Designing a nanobody against the nitrogen regulatory protein of Pseudomonas aeruginosa

The target is the nitrogen regulatory protein of Pseudomonas aeruginosa: MIRLEQILTPGRSLVNVPGGSKKRVLEQIANLVARELPEFDAQTIFENLVAREKLGSTGFGNGIAIPHCRLSGCQSPISAVLHLDAPVDFDALDGAPVDLLFVLLVPEAATEEHLELLRQIAAMLDRADVRDRLRSAPTAEALYQIVVDVQNGQ

The starting nanobody, numbered sequentially along its chain, is: EVQLVESGGGLVQPGRSLTLSCAASGFTFRISIMGWYRQAPGKQRELVAAIALSLPEYADSVKGRFTISRDNAKNSIYLQMNSLRPEDTALYYCAAILWIGGRKVIYWGQGTQVTVSS

Predicted structure:
């Protein structure tokens, strides 16, 4: 079982991220990952996220999006969590604009373990108390720590 | 109680298409892993496709020909089967893959027969 603390870092946990548009948010995600992991090309990550989004919005509902895609050259899953300074339209089915994003990039040869990881993220974010805690995080470190604590049953 | 009801099976000629459907109830559908398995006579049941949110996984033998999809509003999953071959002949099962008390539990439907022959 892959744990979120193995694939998320404080450096990929951001608060007060400028919103703007869906495309800008996806671009910011790609840039964040490439800065933290320079073996990956930001343009390639961005293109994969956009291509996935064109198949249907990753807007989960309740102001949440879970952008996810397969990434060539990826040996293990990579996650990021972002809280936007203002909600953006993400074409979510419930019509709610998105201010909280939980990103999952998986290897091309993704397995049952990666599906279970995505399920765990979705199950966590389906809880209103969790969404409230994440939205209230004042710093990147606090945002990261809340994710870790929630997975550990806190 | 978990209930899974498959439909859409039948007899088709090689190269044709079918769409299977599965209606689900009794669990939180939108956060679950759903899947299609198949079992040919005398063979073990094998994974065909699974989906978490919108992230699919496919068996190598069906990749590029089959597409799993999910409709959370209808609590349903689908399997679009294109370019069908005789070796795709099997009883196809809808599956819900749940994590209960730290252990994986798979719930099965009754199955729908797909027969591909001339």
């Amino acid at each position: 079982m892959i744990r979120l603390e193995q694939i998320l870092t404080p450096g990929r946990s951001l608060v007060n991220v400028p919103g703007g548009s869906k495309k800008r948010v996806l671009e910011q995600i790609a840039n964040l990952v490439a800065r933290e992991l320079p073996e990956f090309d930001a343009q390639t990550i961005f293109e994969n996220l956009v291509a996935r989004e064109k198949l249907g919005s990753t807007g989960f509902g309740n102001g949440i999006a879970i952008p996810h895609c397969r990434l060539s050259g990826c040996q293990s899953p990579i996650s990021a969590v972002l809280h936007l300074d203002a909600p953006v339209d993400f074409d979510a089915l419930d019509g709610a604009p998105v201010d909280l994003l939980f990103v999952l990039l998986v290897p091309e040869a993704a397995t049952e373990e990666h599906l279970e990881l995505l399920r765990q993220i979705a199950a966590m974010l389906d809880r209103a108390d969790v969404r409230d805690r994440l939205r209230s995080a004042p710093t990147a470190e606090a945002l990261y720590q809340i994710v870790v604590d929630v997975q550990n049953g806190q | 109680e978990v209930q899974l009801v498959e439909s859409g099976g039948g007899l088709v000629q090689p190269g044709r298409s079918l769409t299977l459907s599965c209606a689900a109830s009794g669990f939180t559908f939108r956060i679950s892993i759903m899947g299609w398995y198949r079992q040919a006579p005398g063979k073990q049941r094998e994974l065909v496709a699974a989906i978490a949110l919108s992230l699919p996984e496919y068996a190598d033998s069906v990749k590029g020909r089959f597409t799993i999809s999910r409709d959370n509003a209808k609590n349903s999953i689908y399997l679009q089967m294109n370019s069908l071959r005789p070796e795709d002949t099997a009883l196809y099962y809808c599956a819900a893959i749940l994590w209960i008390g730290g252990r994986k539990v798979i719930y099965w439907g009754q199955g729908t027969q797909v027969t591909v022959s001339s």

Every structure and every effect on binding described here comes from computation rather than experiment.

What does Glu57→Leu/Trp99→Lys do for the nanobody? It outperforms the start in silico by a wide margin and becomes the parent sequence, the base for further mutations. In CDR2, Leu57 keeps the glutamate's contacts with target Thr111 and Leu115 and adds Glu112. In CDR3, Lys99 forms a salt bridge with target Glu116, where tryptophan only packed. Removing an acid and adding a base plausibly suits this acidic stretch of helix, though the two effects cannot be separated.

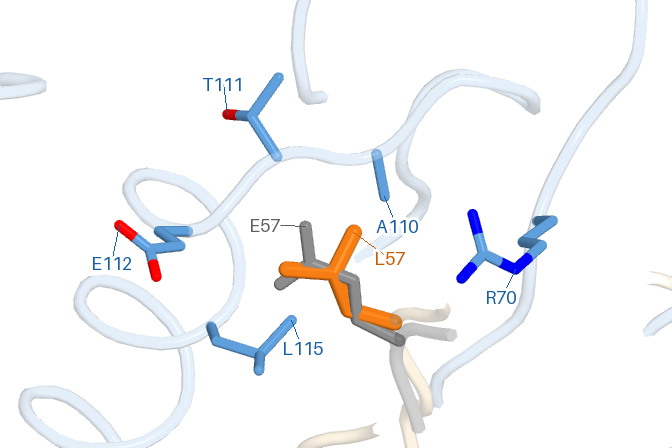
Glu57→Leu is shown with the old side chain in gray, the new one in orange, and target residues, including Thr111, Glu112 and Leu115, in blue. The close-ups each come from a single predicted structure, whose polar contacts are dashed; a bond that most other predictions lack is treated as absent in the text.

How does Leu53→Met/Lys99→Phe compare with this parent? It comes out behind in the prediction and is dropped. In CDR2, Met53 still touches target Ile66, His68, Leu118 and Ala122 but loses Phe60. Phe99 trades the salt bridge for packing against target Glu116 and Arg119. Either loss could contribute.

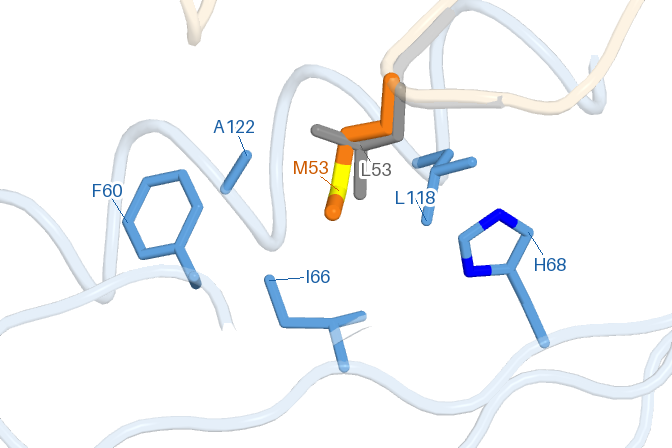
Leu53→Met is shown with target Phe60, Ile66, His68 and Leu118.

What follows from Ala52→Phe/Ser54→Leu, both in CDR2? The pair comes out ahead in the prediction and is carried forward. Alanine reached only target Leu115 and Leu118, while the ring also covers Arg119 and Ala122. Leu54 gives up serine's hydrogen bonds to target Arg52 and His68 and rests against Arg52 and Gly56. The added nonpolar surface seems to outweigh the lost bonds.

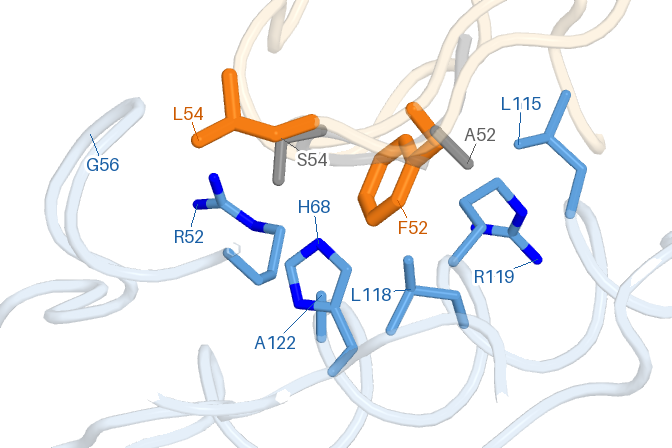
Ala52→Phe/Ser54→Leu is shown with target Arg52, Gly56, Leu118 and Arg119.

Does Arg30→Lys/Leu98→Arg make a difference? It runs about level in silico, so the parent sequence stands. In CDR1, Lys30 preserves the packing with target Phe60 and the salt bridge to Asp126, but lacks arginine's hydrogen bond to the Phe60 backbone, which suggests that bond is dispensable. Binder position 98 has no lasting target contact with either side chain.

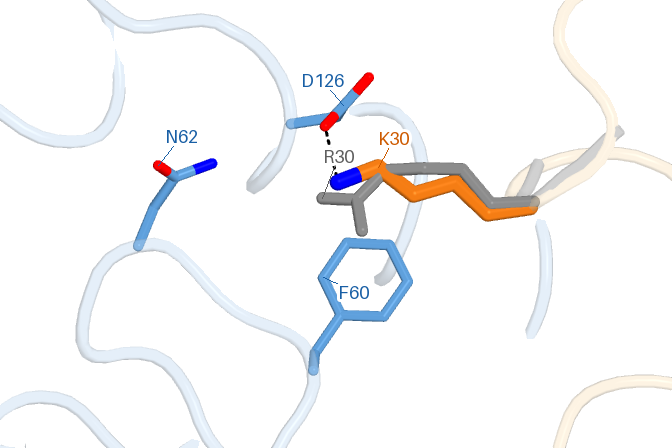
Arg30→Lys is shown with target Phe60, Asn62 and Asp126.

What happens with Ile31→Asn/Lys99→Phe? The design underperforms heavily in silico and is set aside. Ile31 in CDR1 lay against target Ala123 and Asp126, whereas asparagine only grazes the surface, and binder Leu53 loses target Phe60 and Ile66. Phe99 packs against target Glu116, which lysine only brushes in this parent's model. A polar residue at 31 may loosen the nearby nonpolar contacts, although it is not tested alone.

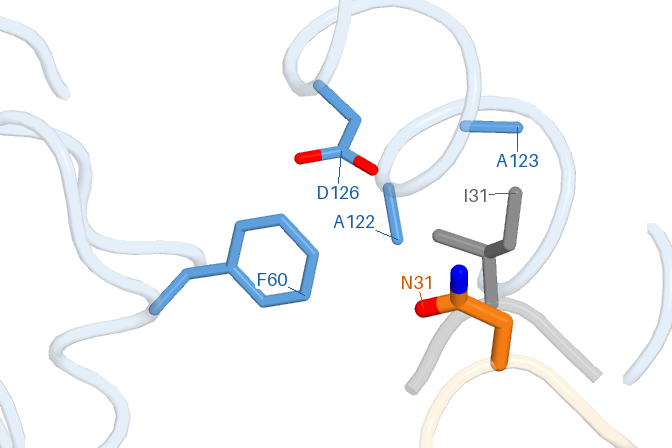
Ile31→Asn is shown with target Phe60, Ala123 and Asp126.

How does Ile31→Asp/Ala50→Tyr/Phe52→Tyr fare? It comes out far behind in the prediction and is discarded. No reliable bound arrangement emerges, so there are no new contacts to read. In the parent, Ile31 and Phe52 lie on the target helix and Ala50 skims target Leu115. Added charge, hydroxyl groups or bulk may fit poorly there.

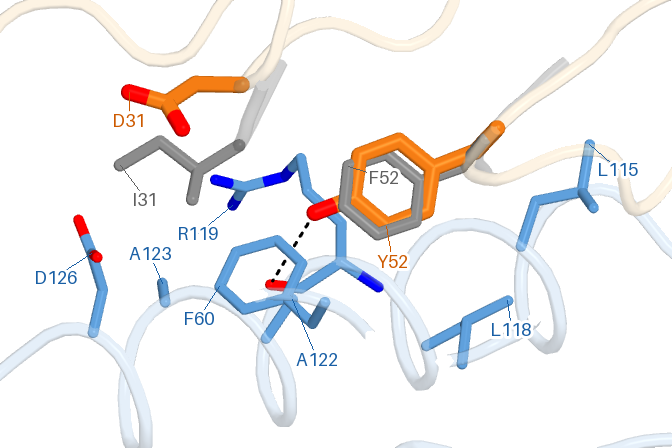
Ile31→Asp/Phe52→Tyr is shown with target Leu118, Arg119, Ala123 and Asp126.

Where does Phe52→Ala/Leu57→Ser leave the design? It falls far behind in the prediction, and the parent is retained. Ala52 no longer reaches target Arg119 or Ala122. Ser57 hydrogen-bonds to the backbone of target Ala110 but loses Thr111 and Glu112. One new polar bond apparently cannot make up for two large hydrophobic side chains.

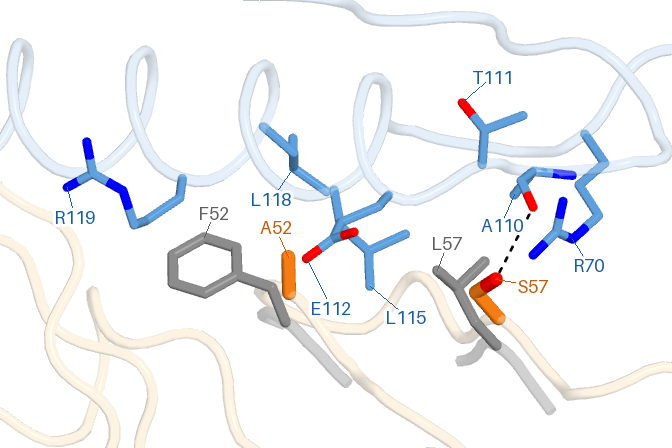
Phe52→Ala/Leu57→Ser is shown with target Ala110, Thr111, Leu115 and Arg119.

What about Phe52→Val/Leu53→Met/Lys99→Phe? This step underperforms by a large margin in silico and is not kept. Val52 misses target Ala122, Met53 loses target Phe60 and Ile66, and Phe99 settles against target Glu116. Binder Ile31 also leaves target Ala123 and Asp126. Thinner packing across CDR1 and CDR2 is a likely cause, with no single mutation clearly responsible.

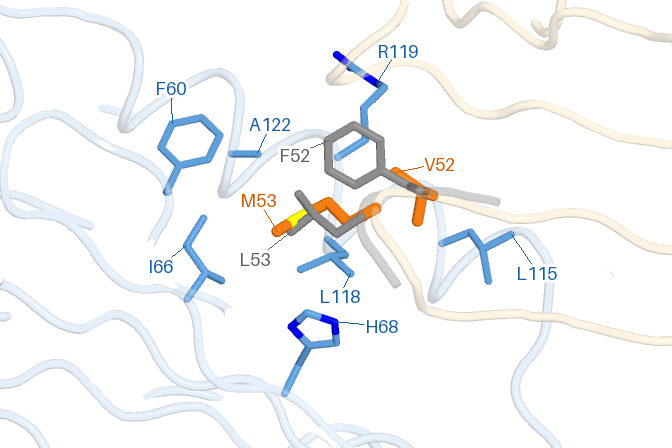
Phe52→Val/Leu53→Met is shown with target Phe60, Ile66, Leu118 and Ala122.

What is the effect of Leu54→Gln/Leu57→Ser? It comes out behind in the prediction, so both leucines stay. Gln54 holds target Arg52 but not Gly56. Ser57 again bonds to the backbone of target Ala110 and loses Glu112. Both designs containing Ser57 trail their parent, consistent with a preference for leucine, though each carries a second mutation.

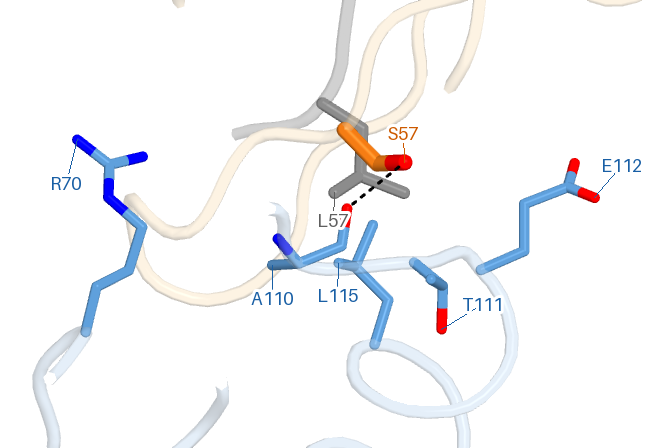
Leu57→Ser is shown with target Ala110, Thr111, Glu112 and Leu115.

How does the design respond to Arg30→Lys/Pro56→Thr? It slightly outperforms the parent in silico and replaces it. Lys30 again keeps target Phe60 and Asp126, and Thr56 in CDR2 makes the same backbone hydrogen bond to target Arg70 as proline. Nearby, binder Leu54 gains target His68 and binder Leu55 gains target His114. Since Lys30 was earlier part of a neutral pair, threonine may be letting the loop settle, but that is an inference.

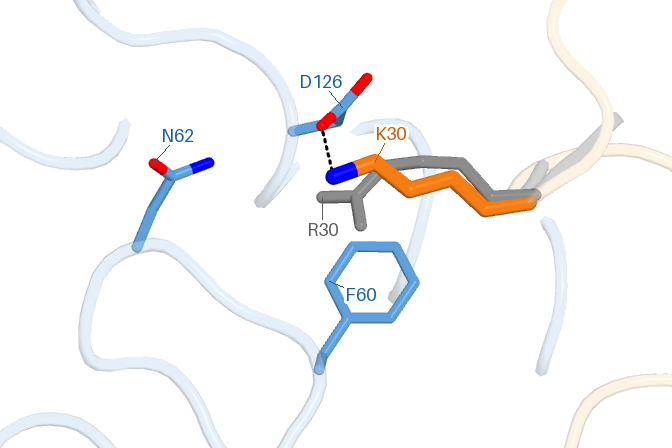
Arg30→Lys is shown beside target Phe60 and Asp126.

What does Leu55→Met/Lys99→Phe bring? The prediction is roughly a tie, leaving the parent in place. In CDR2, Met55 retains target His114, Leu115 and Leu118 and adds His68 and Val106, but binder Leu54 loses its hold on that same His68. Phe99 touches target Glu116 and Arg119 without lysine's salt bridge. Gains and losses may cancel.

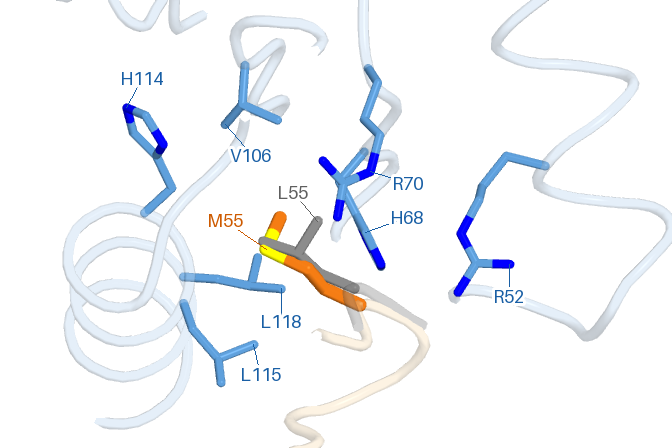
Leu55→Met is shown with target His68, Val106, His114 and Leu115.

And Leu53→Met/Leu55→Met? This pair also finishes about even in silico and is not adopted. Met53 adds target Thr58 and backbone hydrogen bonds to Arg52 and His68 while releasing Leu118. Met55 adds target Val106, and binder Leu54 loses some contacts. Methionine, flexible and close to leucine in size, appears tolerated at both sites.

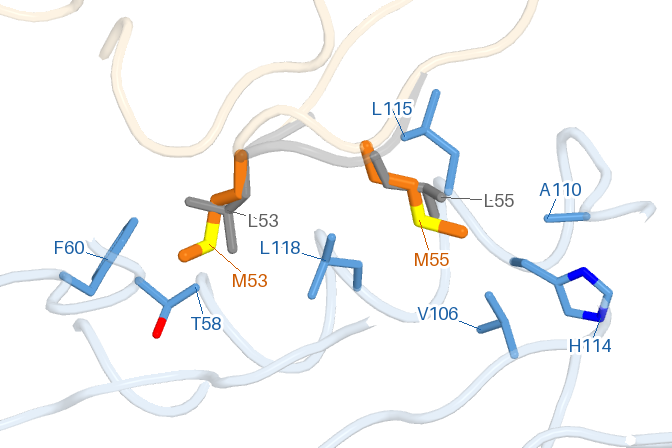
Leu53→Met/Leu55→Met is shown with target Thr58, Phe60, Val106 and Leu118.

What comes of Ile31→Asn/Leu54→Thr? It underperforms severely in silico and is dropped. The nanobody is modelled in a different orientation. Residue 54 leaves target Arg52, Gly56 and His68 to bond with the backbone of Ala123, and Asn31 merely skims target Leu115. The shift suggests that one or both original side chains help position the binder.

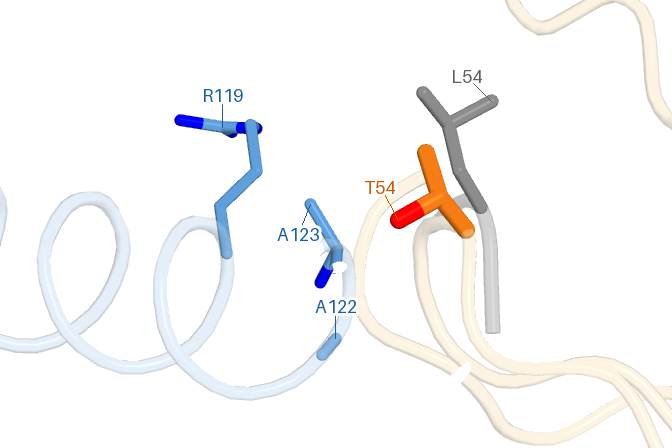
Leu54→Thr is shown with target Arg119, Ala122 and Ala123, with the old binder overlaid on the new pose.

How does Ile31→Glu/Leu55→Trp turn out? It lands far behind in the prediction, and the parent is unchanged. The binder has no dependable placement, so contacts cannot explain the result. Glutamate might be repelled by target Asp126, and tryptophan might be too large for leucine's place among target His114, Leu115 and Leu118.

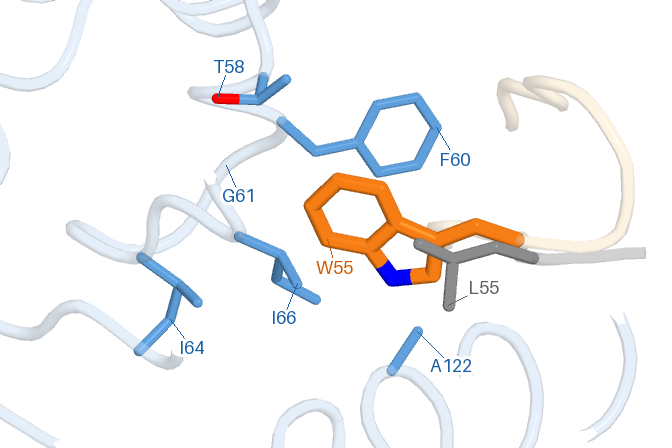
Leu55→Trp is shown with target Thr58, Phe60 and Ile66, with the old binder overlaid on the new pose.

What results from Leu55→Gln/Thr56→Gln/Lys99→Asp? The trio greatly underperforms in silico and is set aside. Gln55 keeps only target Leu115, losing His114 and Leu118, and binder Leu54 loses its backbone hydrogen bonds. Gln56 preserves the backbone bond to target Arg70, while Asp99 pairs with target Arg119 instead of Glu116. An amide in a largely hydrophobic site is a plausible cause, though the charge reversal may also matter.

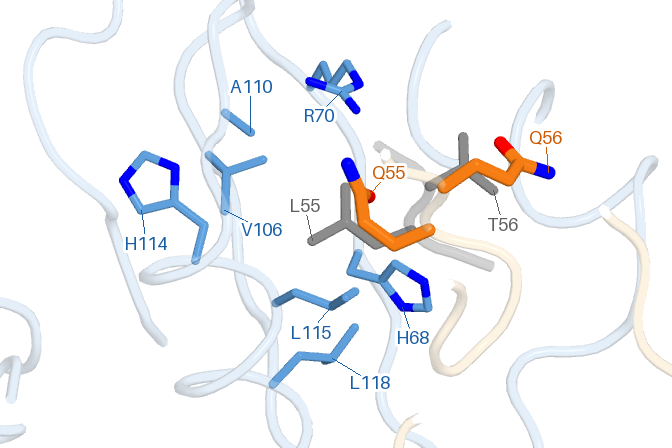
Leu55→Gln/Thr56→Gln is shown with target Arg70, His114, Leu115 and Leu118.

Where does Leu53→Met/Leu98→Arg/Lys99→Phe stand? It comes out ahead in the prediction and becomes the parent sequence. Met53 keeps target Phe60, Ile66, His68 and Leu118 and adds Thr58. Phe99 lies against target Glu116 without a salt bridge, while binder Lys104 regains one with target Glu112. Arg98 makes no persistent contact. Met53 and Phe99 together fell behind in the second step, where target Phe60 was lost, so the altered CDR2 or Arg98 may change how they fit. The contacts do not settle which.

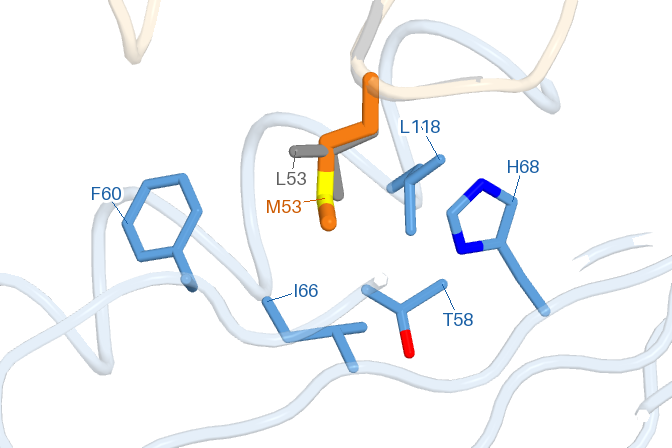
Leu53→Met is shown with target Thr58, Phe60, Ile66, His68 and Leu118.

What does Ile33→Asp/Lys104→Asn do? It comes out far behind in the prediction and is not kept. No trustworthy complex is obtained. In the parent, Ile33 in CDR1 rests on target Leu115, Glu116 and Arg119, and Lys104 in CDR3 pairs with target Glu112. Adding an acid and removing a base beside these glutamates probably works against binding, as may the loss of isoleucine's packing.

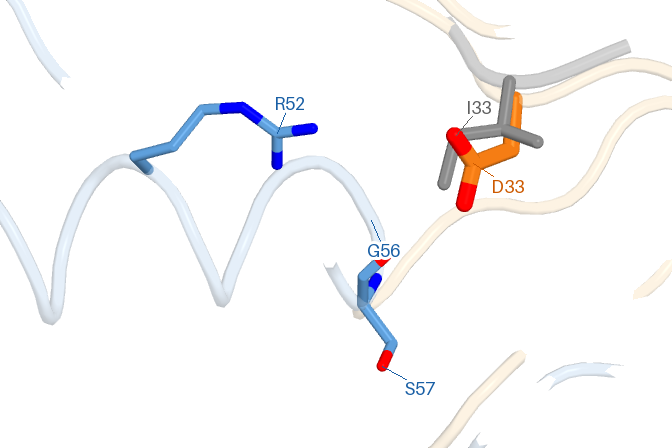
Ile33→Asp is shown with target Arg52, Gly56 and Ser57, with the old binder overlaid on the new pose.

The best design carries Arg30→Lys/Ala52→Phe/Leu53→Met/Ser54→Leu/Pro56→Thr/Glu57→Leu/Leu98→Arg/Trp99→Phe, has a confidently predicted interface, and far outperforms the start in silico: EVQLVESGGGLVQPGRSLTLSCAASGFTFKISIMGWYRQAPGKQRELVAAIFMLLTLYADSVKGRFTISRDNAKNSIYLQMNSLRPEDTALYYCAAIRFIGGRKVIYWGQGTQVTVSS

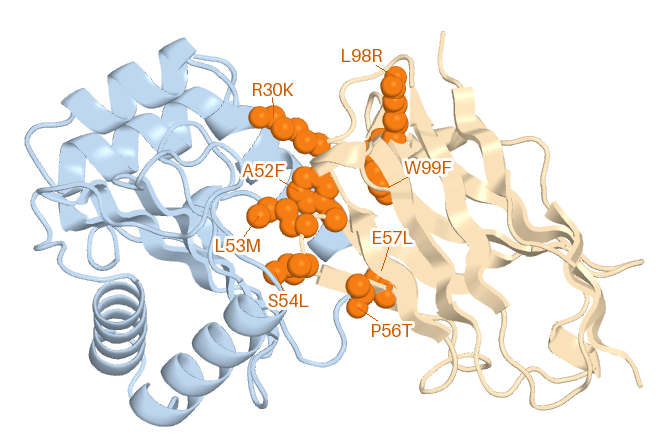
The final complex is shown with the target in pale blue, the binder in pale orange, and side chains that differ from the start as orange spheres.

Against this target, the predictions favor a hydrophobic CDR2. Phe52 covers the target helix at Leu118, Arg119 and Ala122, and methionine or leucine at binder position 53 does best when it reaches target Phe60 and Ile66. Leu54 lies against target Arg52, Gly56 and His68. Leucine or methionine at binder position 55, along with Leu57, packs around target Leu115, while binder position 56 holds target Arg70 through its backbone.

Around that core, the predictions favor isoleucine at binder positions 31 and 33, a positive side chain at 30 for target Asp126, and Lys104 facing target Glu112. Binder position 99 accepts lysine or phenylalanine, depending on context. The changes to avoid, all judged in combination with others, are polar or acidic residues at binder positions 31 and 33, small side chains at 52, polar replacements at 54, 55 and 57, and tryptophan at 55.